Engineer: Which surface does the binder cover on this universal stress protein from Thiothrix?

Analyst: A strand near the target's C-terminus, with neighbouring helices and loops. All structures and binding effects here come from computation, not measurement.

Engineer: The target is: MKPYQRILVPVDFTKISNTIVARANELANFYQAHLTLLNVLEDASLGNVAFGGTDKLGMSPVMRKNQTNLATEKLRKLADSLSGIATIALETTYASGKPSEAIIQFVKDNGIDLVVVGNSGKKSVLGFMGSTAEATLKGVPCDVMAVRIMD

The starting minibinder is: MVEIDEDGNIYIYLPDNDEEIDLYIINPLELAKKYEEDGAVLIFPAEQIKGLTPEQIDKAMDEAKKIVKELLKQ

Computed backbone of the complex, before any changes:
Amino acid sequence: MKPYQRILVPVDFTKISNTIVARANELANFYQAHLTLLNVLEDASLGNVAFGGTDKLGMSPVMRKNQTNLATEKLRKLADSLSGIATIALETTYASGKPSEAIIQFVKDNGIDLVVVGNSGKKSVLGFMGSTAEATLKGVPCDVMAVRIMD
Amino acid sequence: MVEIDEDGNIYIYLPDNDEEIDLYIINPLELAKKYEEDGAVLIFPAEQIKGLTPEQIDKAMDEAKKIVKELLKQ
């Protein structure tokens, strides 16, 4: 029995994202797993907190849909460069709090059994990847794949 | 200790010692061969990674890479 069936890659569209996604896709092909590329959009109302306002009227449903469509298109462009037989899902979601909390919830809700993260290979995985990656690693109830990225 | 299962997964068990992490790491043999030069792909079980500091994770990755590299010299 192959160990992993549902693999998640949180994507933040940095320059290393292409490499992380490519490595995850190769693993998904190896296990014939379902691969999800997930982008977490932060609530735009965080920017509006500077008004001292509770932004109950923050982004309209149309604005949120447009942001989601743009993020999904960026994910599709990344996925277009991938080859193989893995099933690839593209997901975009809003986080009302920290992005790591949305990622952890997605893992639980979707039966993800592997989350993929990357590092530069010159620095520790957690130190290079920032607070979101560190919180994700510590909080997910599943195994974690580390991709060492040589620059 | 190193094991390879019927599906081609490499299981690496790091021995317990004075400063150490008692953990296992998975690395698919096919990917290990493909990425031998850059150290590639290491999977940490959830229960193992939660107890580690960033420095311990990095050390474990380095040790696992050495073991995989030695295995592939066959």

Substitutions are always in the binder, and the partners I name are the target's. First come Asn9 to Asp, Phe44 to Ile and Leu52 to Ile. Asn9 hydrogen-bonds to Tyr31, Phe44 pairs backbones with Val144, and Leu52 grazes Lys138. Is predicted binding increased, decreased or unchanged?

Analyst: Decreased, so the start remains the current lead. Ile44 keeps the pairing, but Asp9 trades target Tyr31 for Met1, and binder Asp38 loses its salt bridge to target Arg23. No single substitution can be blamed.

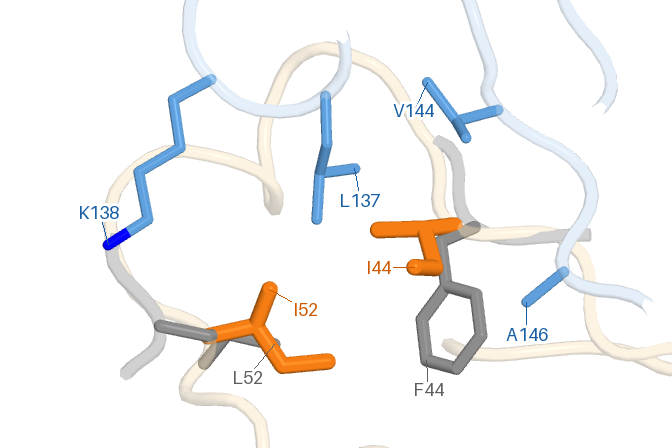
Phe44 to Ile and Leu52 to Ile near target Lys138 and Val144, with old side chains gray, new ones orange and target residues blue. Throughout, dashed lines are the polar contacts of just the one model drawn; the description keeps to bonds found in a majority of the models.

Engineer: Next are Tyr11 to Ile, Tyr35 to Leu, Pro45 to Glu and Asp58 to Glu. Tyr11 brushes Pro3, Tyr35 contacts Arg23 and Glu26, Pro45 skims Asp143, and Asp58 salt-bridges Arg148. Is predicted binding lower or higher?

Analyst: Far lower, with no reliable complex. Leucine cannot make Tyr35's hydrogen bond, and Glu45 may repel target Asp143, but neither is isolated.

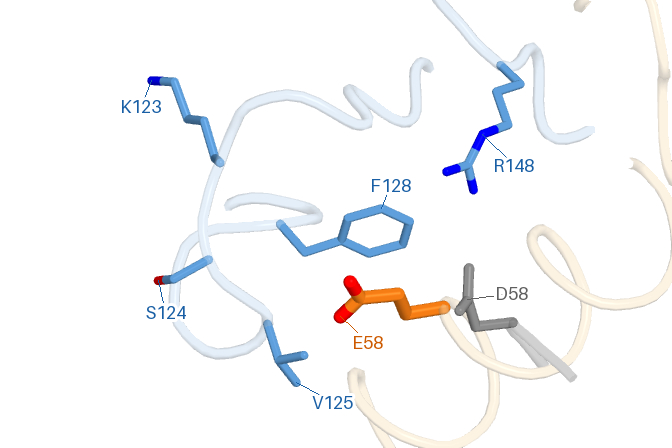
Asp58 to Glu near target Lys123 and Arg148.

Engineer: Tyr35, in the first helix, rests against Arg23 and hydrogen-bonds to Glu26. Does Tyr35 to His favour or disfavour binding?

Analyst: It favours predicted binding and becomes the current lead. Histidine keeps the same contacts; its smaller polar ring may fit this charged patch better.

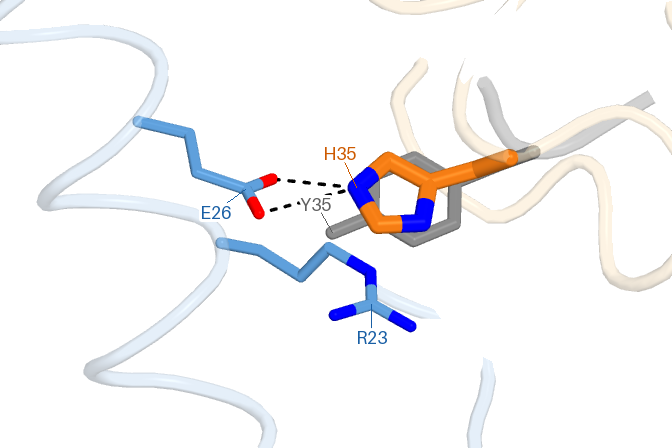
Tyr35 to His beside target Arg23 and Glu26.

Engineer: Ile26 grazes Tyr4 and Tyr31, Ile43 nestles among Tyr4, Leu27, Leu114 and Met145, and Asp62 salt-bridges Arg148. Would Ile26 to Met, Ile43 to Thr and Asp62 to Tyr leave binding unaffected?

Analyst: No, predicted binding drops sharply, leaving no credible docking. Losing both hydrophobic bulk and a charge pair could explain it.

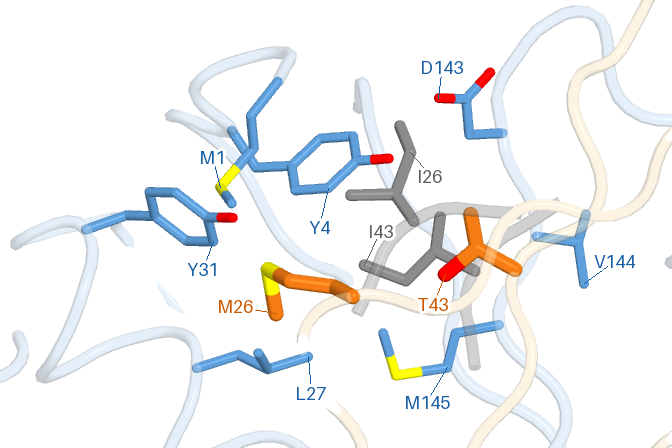
Ile43 to Thr and Ile26 to Met near target Tyr4, Leu27 and Met145.

Engineer: Tyr24 has no lasting partner. How does Tyr24 to Lys alter recognition?

Analyst: Predicted recognition worsens. Lys24 has no partner either, while binder Asp58 loses its salt bridge to target Arg148, for no evident reason.

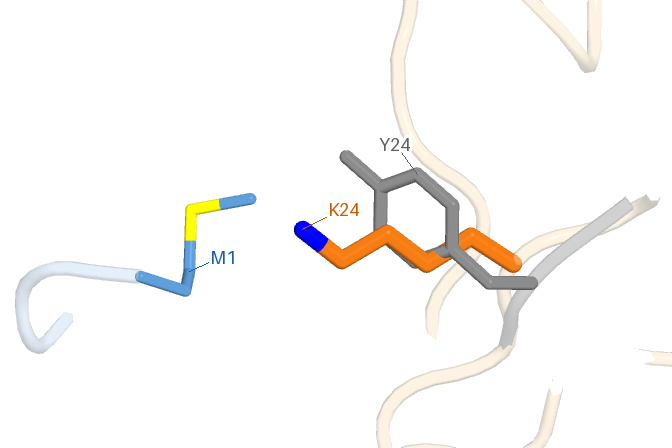
Tyr24 to Lys near target Met1.

Engineer: Lys34 forms a salt bridge with Glu26. Does the Lys34 to Gln variant bind more tightly than the current lead?

Analyst: No, less tightly in the prediction. Neutral glutamine hardly reaches target Glu26, suggesting that the positive charge matters.

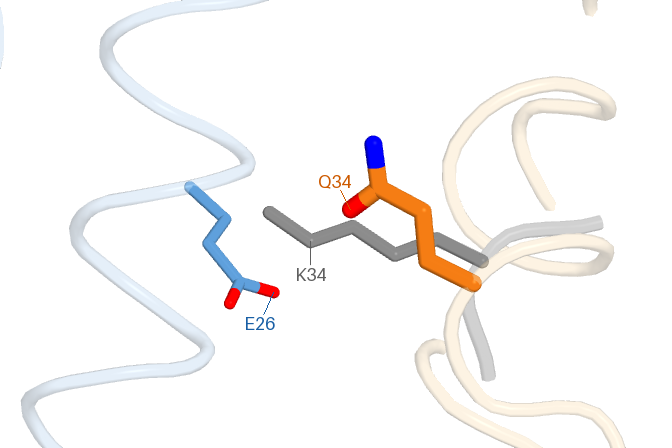
Lys34 to Gln beside target Glu26.

Engineer: Tyr11 has no stable contact, Pro28 lies against Leu27 and Phe30, and Ile49 against Leu137 and Val144. How would you classify binding after Tyr11 to Phe, Pro28 to Asp and Ile49 to Lys?

Analyst: Greatly decreased, the prediction finding no dependable arrangement. Placing charges against hydrophobic patches is probably costly.

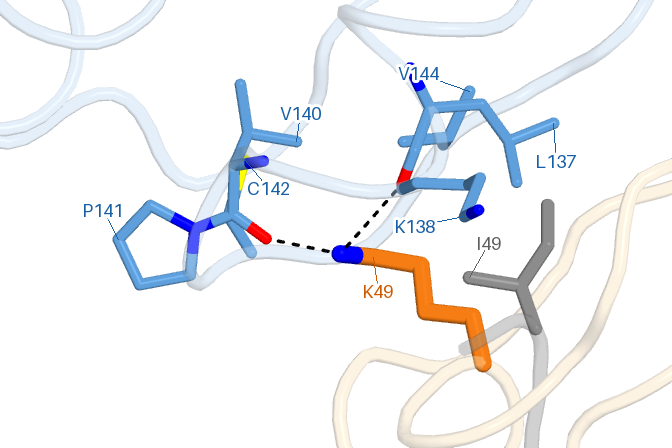
Ile49 to Lys near target Leu137 and Val144.

Engineer: Ala40 skims Ala146 through Arg148, Val41 touches Met145, and Leu42 pairs backbones with Ala146. Is binding lower or higher after Ala40 to Gly, Val41 to Ala and Leu42 to Phe?

Analyst: Higher, as modelled, and all three join the current lead. Gly40 adds a backbone hydrogen bond to target Arg148, Ala41 touches Met145 and Val147, and Phe42 keeps the pairing. Together they may let the strands zip further.

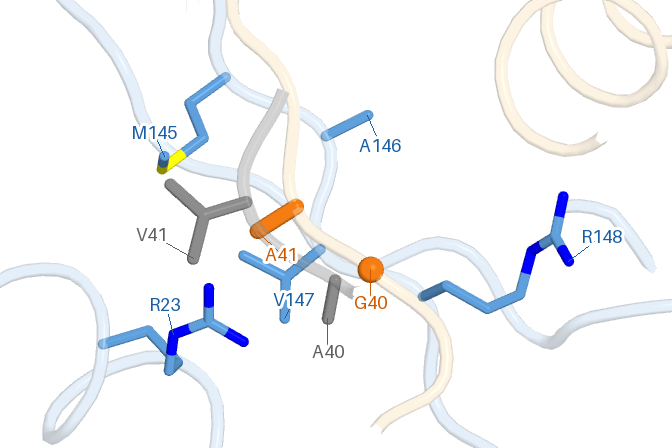
Val41 to Ala and Ala40 to Gly along target Met145 through Arg148.

Engineer: Gly51 only brushes Lys138. Does Gly51 to Lys favour binding?

Analyst: It favours predicted binding and is carried forward. The contacts don't explain why: Lys51 finds no steady partner, and its neighbours lose backbone hydrogen bonds to target Lys138.

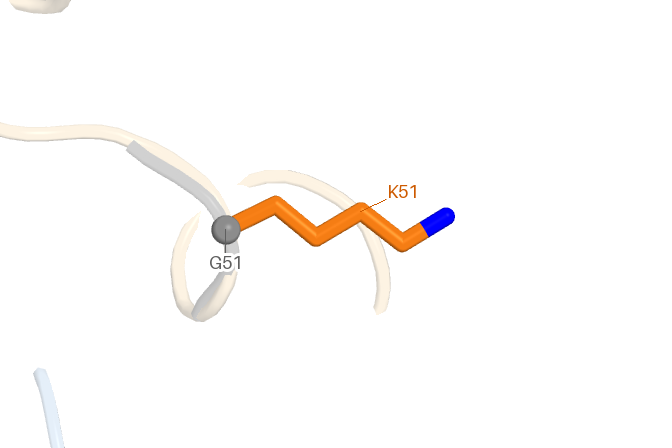
Gly51 to Lys, with no target residue close enough to draw.

Engineer: Phe42 and Phe44 pair backbones with Ala146 and Val144, while Glu55 has no steady partner. Is binding unaffected by Phe42 to Arg, Phe44 to Met and Glu55 to Asp?

Analyst: No, computed binding falls steeply, and no convincing complex emerges. The two rings may support the binder's pairing strand.

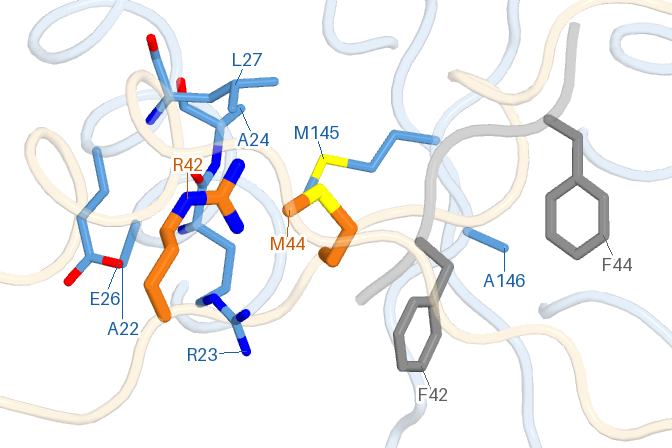
Phe44 to Met and Phe42 to Arg, overlaid on the earlier pose, near target Met145 and Ala146.

Engineer: Leu31 touches Glu26 and Leu27, Phe44 pairs with Val144, and Asp58 bonds to Asn119 and Arg148. How do Leu31 to Phe, Phe44 to Tyr and Asp58 to Asn alter recognition?

Analyst: Predicted recognition worsens greatly. Phe31 also reaches target Arg23 and Tyr44 stays paired, but neutral Asn58 keeps only Asn119. Losing Arg148 plausibly contributes.

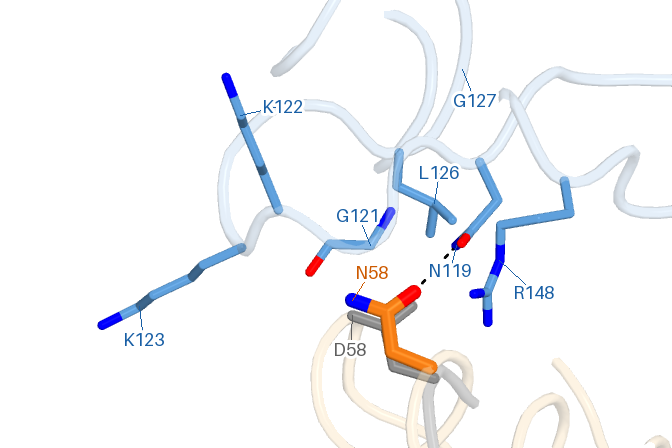
Asp58 to Asn near target Asn119 and Arg148.

Engineer: Ile57 leans on Phe128. Does the Ile57 to Ala variant bind more tightly?

Analyst: No, it is predicted to bind less tightly. Ala57 touches target Leu126 instead, and binder Asp58 and Met61 lose target Asn119. The smaller side chain may let this helix shift.

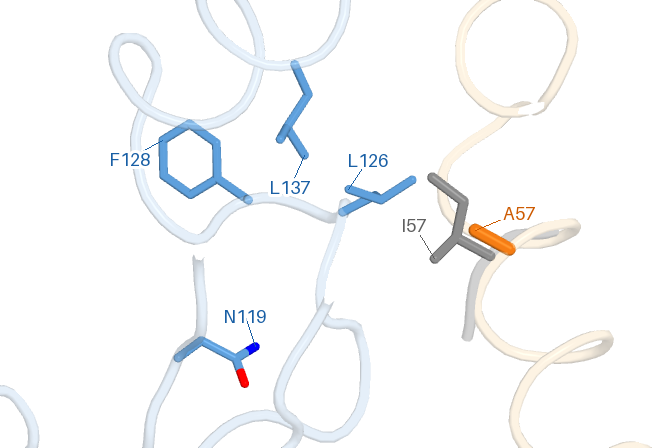
Ile57 to Ala near target Leu126 and Phe128.

Engineer: Now Asp5 to Glu, His35 to Phe, Lys51 to Gly and Met61 to Asn. Asp5 grazes Met1, His35 contacts Arg23 and Glu26, Lys51 has no partner, and Met61 covers Asn119, Ala146 and Arg148. Is binding increased, decreased or unchanged?

Analyst: Strongly decreased in the prediction. Phe35 reaches target Met145 but cannot hydrogen-bond to Glu26, Asn61 scarcely meets its partners, and an earlier gain is reversed at position 51. Any could contribute.

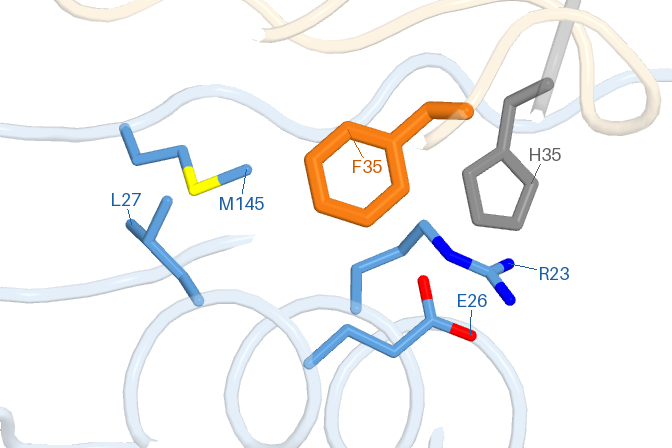
His35 to Phe near target Arg23, Glu26 and Met145.

Engineer: Leu31 meets Glu26 and Leu27; Ile43 meets Tyr4, Leu114 and Met145; Ile49 meets Val144; and Asp58 holds Asn119 and Arg148. Is binding lower or higher after Leu31 to Glu, Ile43 to Gly, Ile49 to Val and Asp58 to Glu?

Analyst: Much lower, with no trustworthy placement predicted. Gly43 presumably leaves a cavity, and Glu31 may repel target Glu26.

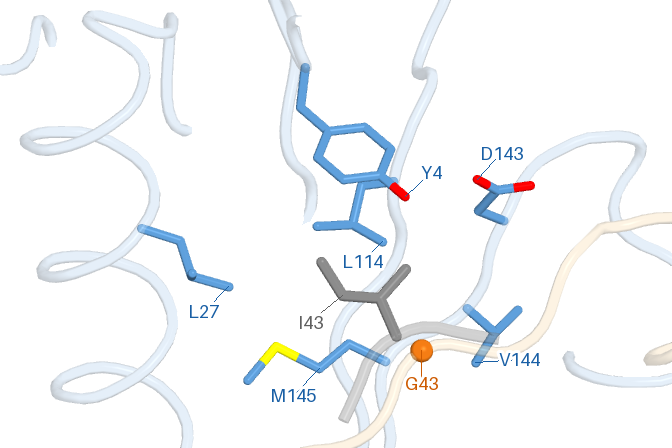
Ile43 to Gly near target Tyr4, Leu114 and Met145.

Engineer: Gly39, in a loop, skims Arg148 and Met150. Does Gly39 to Ser favour or disfavour binding?

Analyst: It disfavours predicted binding. Ser39 holds no contact, and binder Asp38 loses its salt bridge to target Arg23. The loop may need glycine's flexibility.

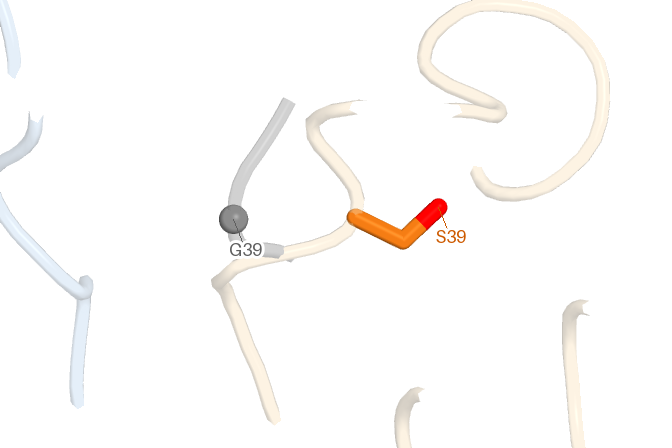
Gly39 to Ser, with the old binder overlaid on the new pose and no target residue close enough to draw.

Engineer: Tyr11 grazes Met1, Pro45 grazes Asp143, and Tyr24 and Ile25 lack steady partners. Would Tyr11 to Lys, Tyr24 to Lys, Ile25 to Leu and Pro45 to Gln leave binding unaffected?

Analyst: No, predicted binding rises, and all four enter the current lead. The new side chains hardly touch the target, but binder His35 gains a hydrogen bond to target Arg23, and binder Ile49 reaches target Leu137. The benefit seems indirect, and comes although Lys24 alone fared worse earlier.

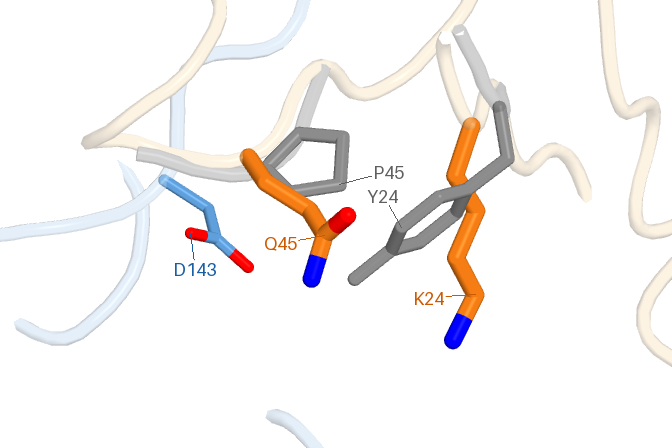
Pro45 to Gln and Tyr24 to Lys, with target Asp143.

Engineer: Phe42 pairs backbones with Ala146. How does Phe42 to Arg alone alter recognition?

Analyst: Modelled recognition becomes far worse. The pairing survives, but binder Asn9 and Pro28 lose target Tyr31 and Leu27, respectively. A hydrophobic side chain here probably helps maintain the binder's shape.

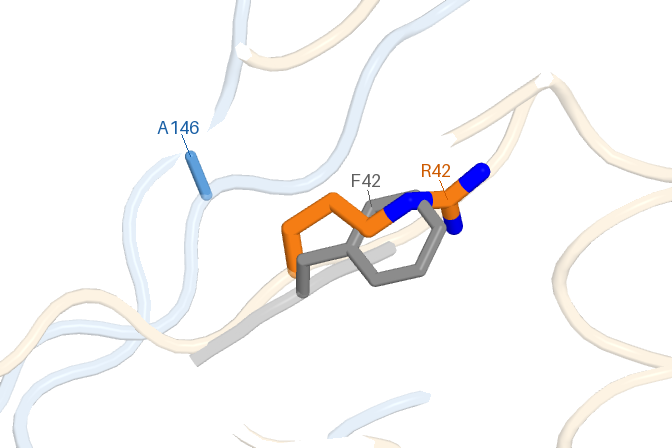
Phe42 to Arg beside target Ala146.

Engineer: Leu52 makes a backbone hydrogen bond to Lys138. Does the Leu52 to Asp variant bind more tightly?

Analyst: No, far less tightly by prediction, with no well-defined complex. A backbone bond doesn't explain that; perhaps leucine anchors its loop within the binder.

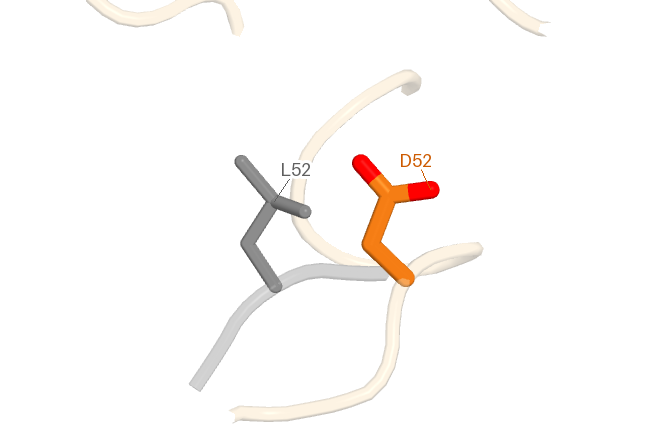
Leu52 to Asp, overlaid on the earlier pose, with no target residue close enough to draw.

Engineer: Which design is best overall, and what does this target want?

Analyst: The current lead, predicted to bind far better than the start: MVEIDEDGNIKIYLPDNDEEIDLKLINPLELAKKHEEDGGAFIFQAEQIKKLTPEQIDKAMDEAKKIVKELLKQ

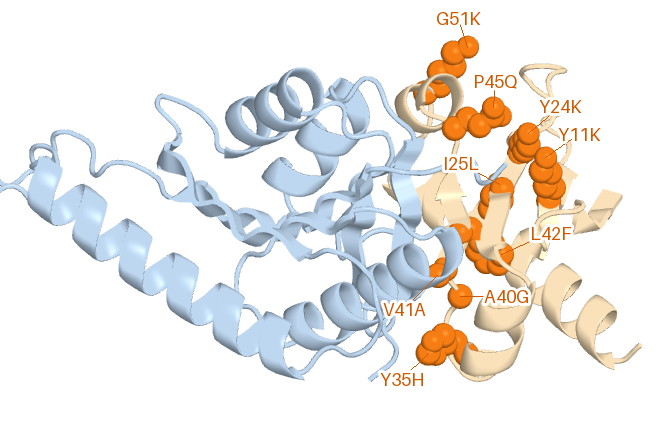
The final complex, with target pale blue, binder pale orange and side chains differing from the start as orange spheres.

Analyst: The predictions favour a binder strand, Gly40 through Phe44, pairing with target Val144, Ala146 and Arg148. It suits small residues at 40 and 41 and hydrophobic ones at 42 through 44, with Ile43 against target Tyr4, Leu114 and Met145. Nonpolar binder Pro28 and Leu31 cover target Leu27, while Ile49 and Ile57 cover target Leu137.

Around these, they favour complementary polar groups: binder Asn9 for target Tyr31, Lys34 and His35 for target Glu26, Asp38 for target Arg23, and Asp58 and Asp62 for target Arg148. Lysine at 51 helps for unclear reasons. They disfavour Arg42, Asp52, neutralising Lys34, shrinking Ile57 and replacing Gly39 with serine. Charges against hydrophobic patches and a smaller residue at 43 also look unfavourable, though that evidence comes only from combined substitutions.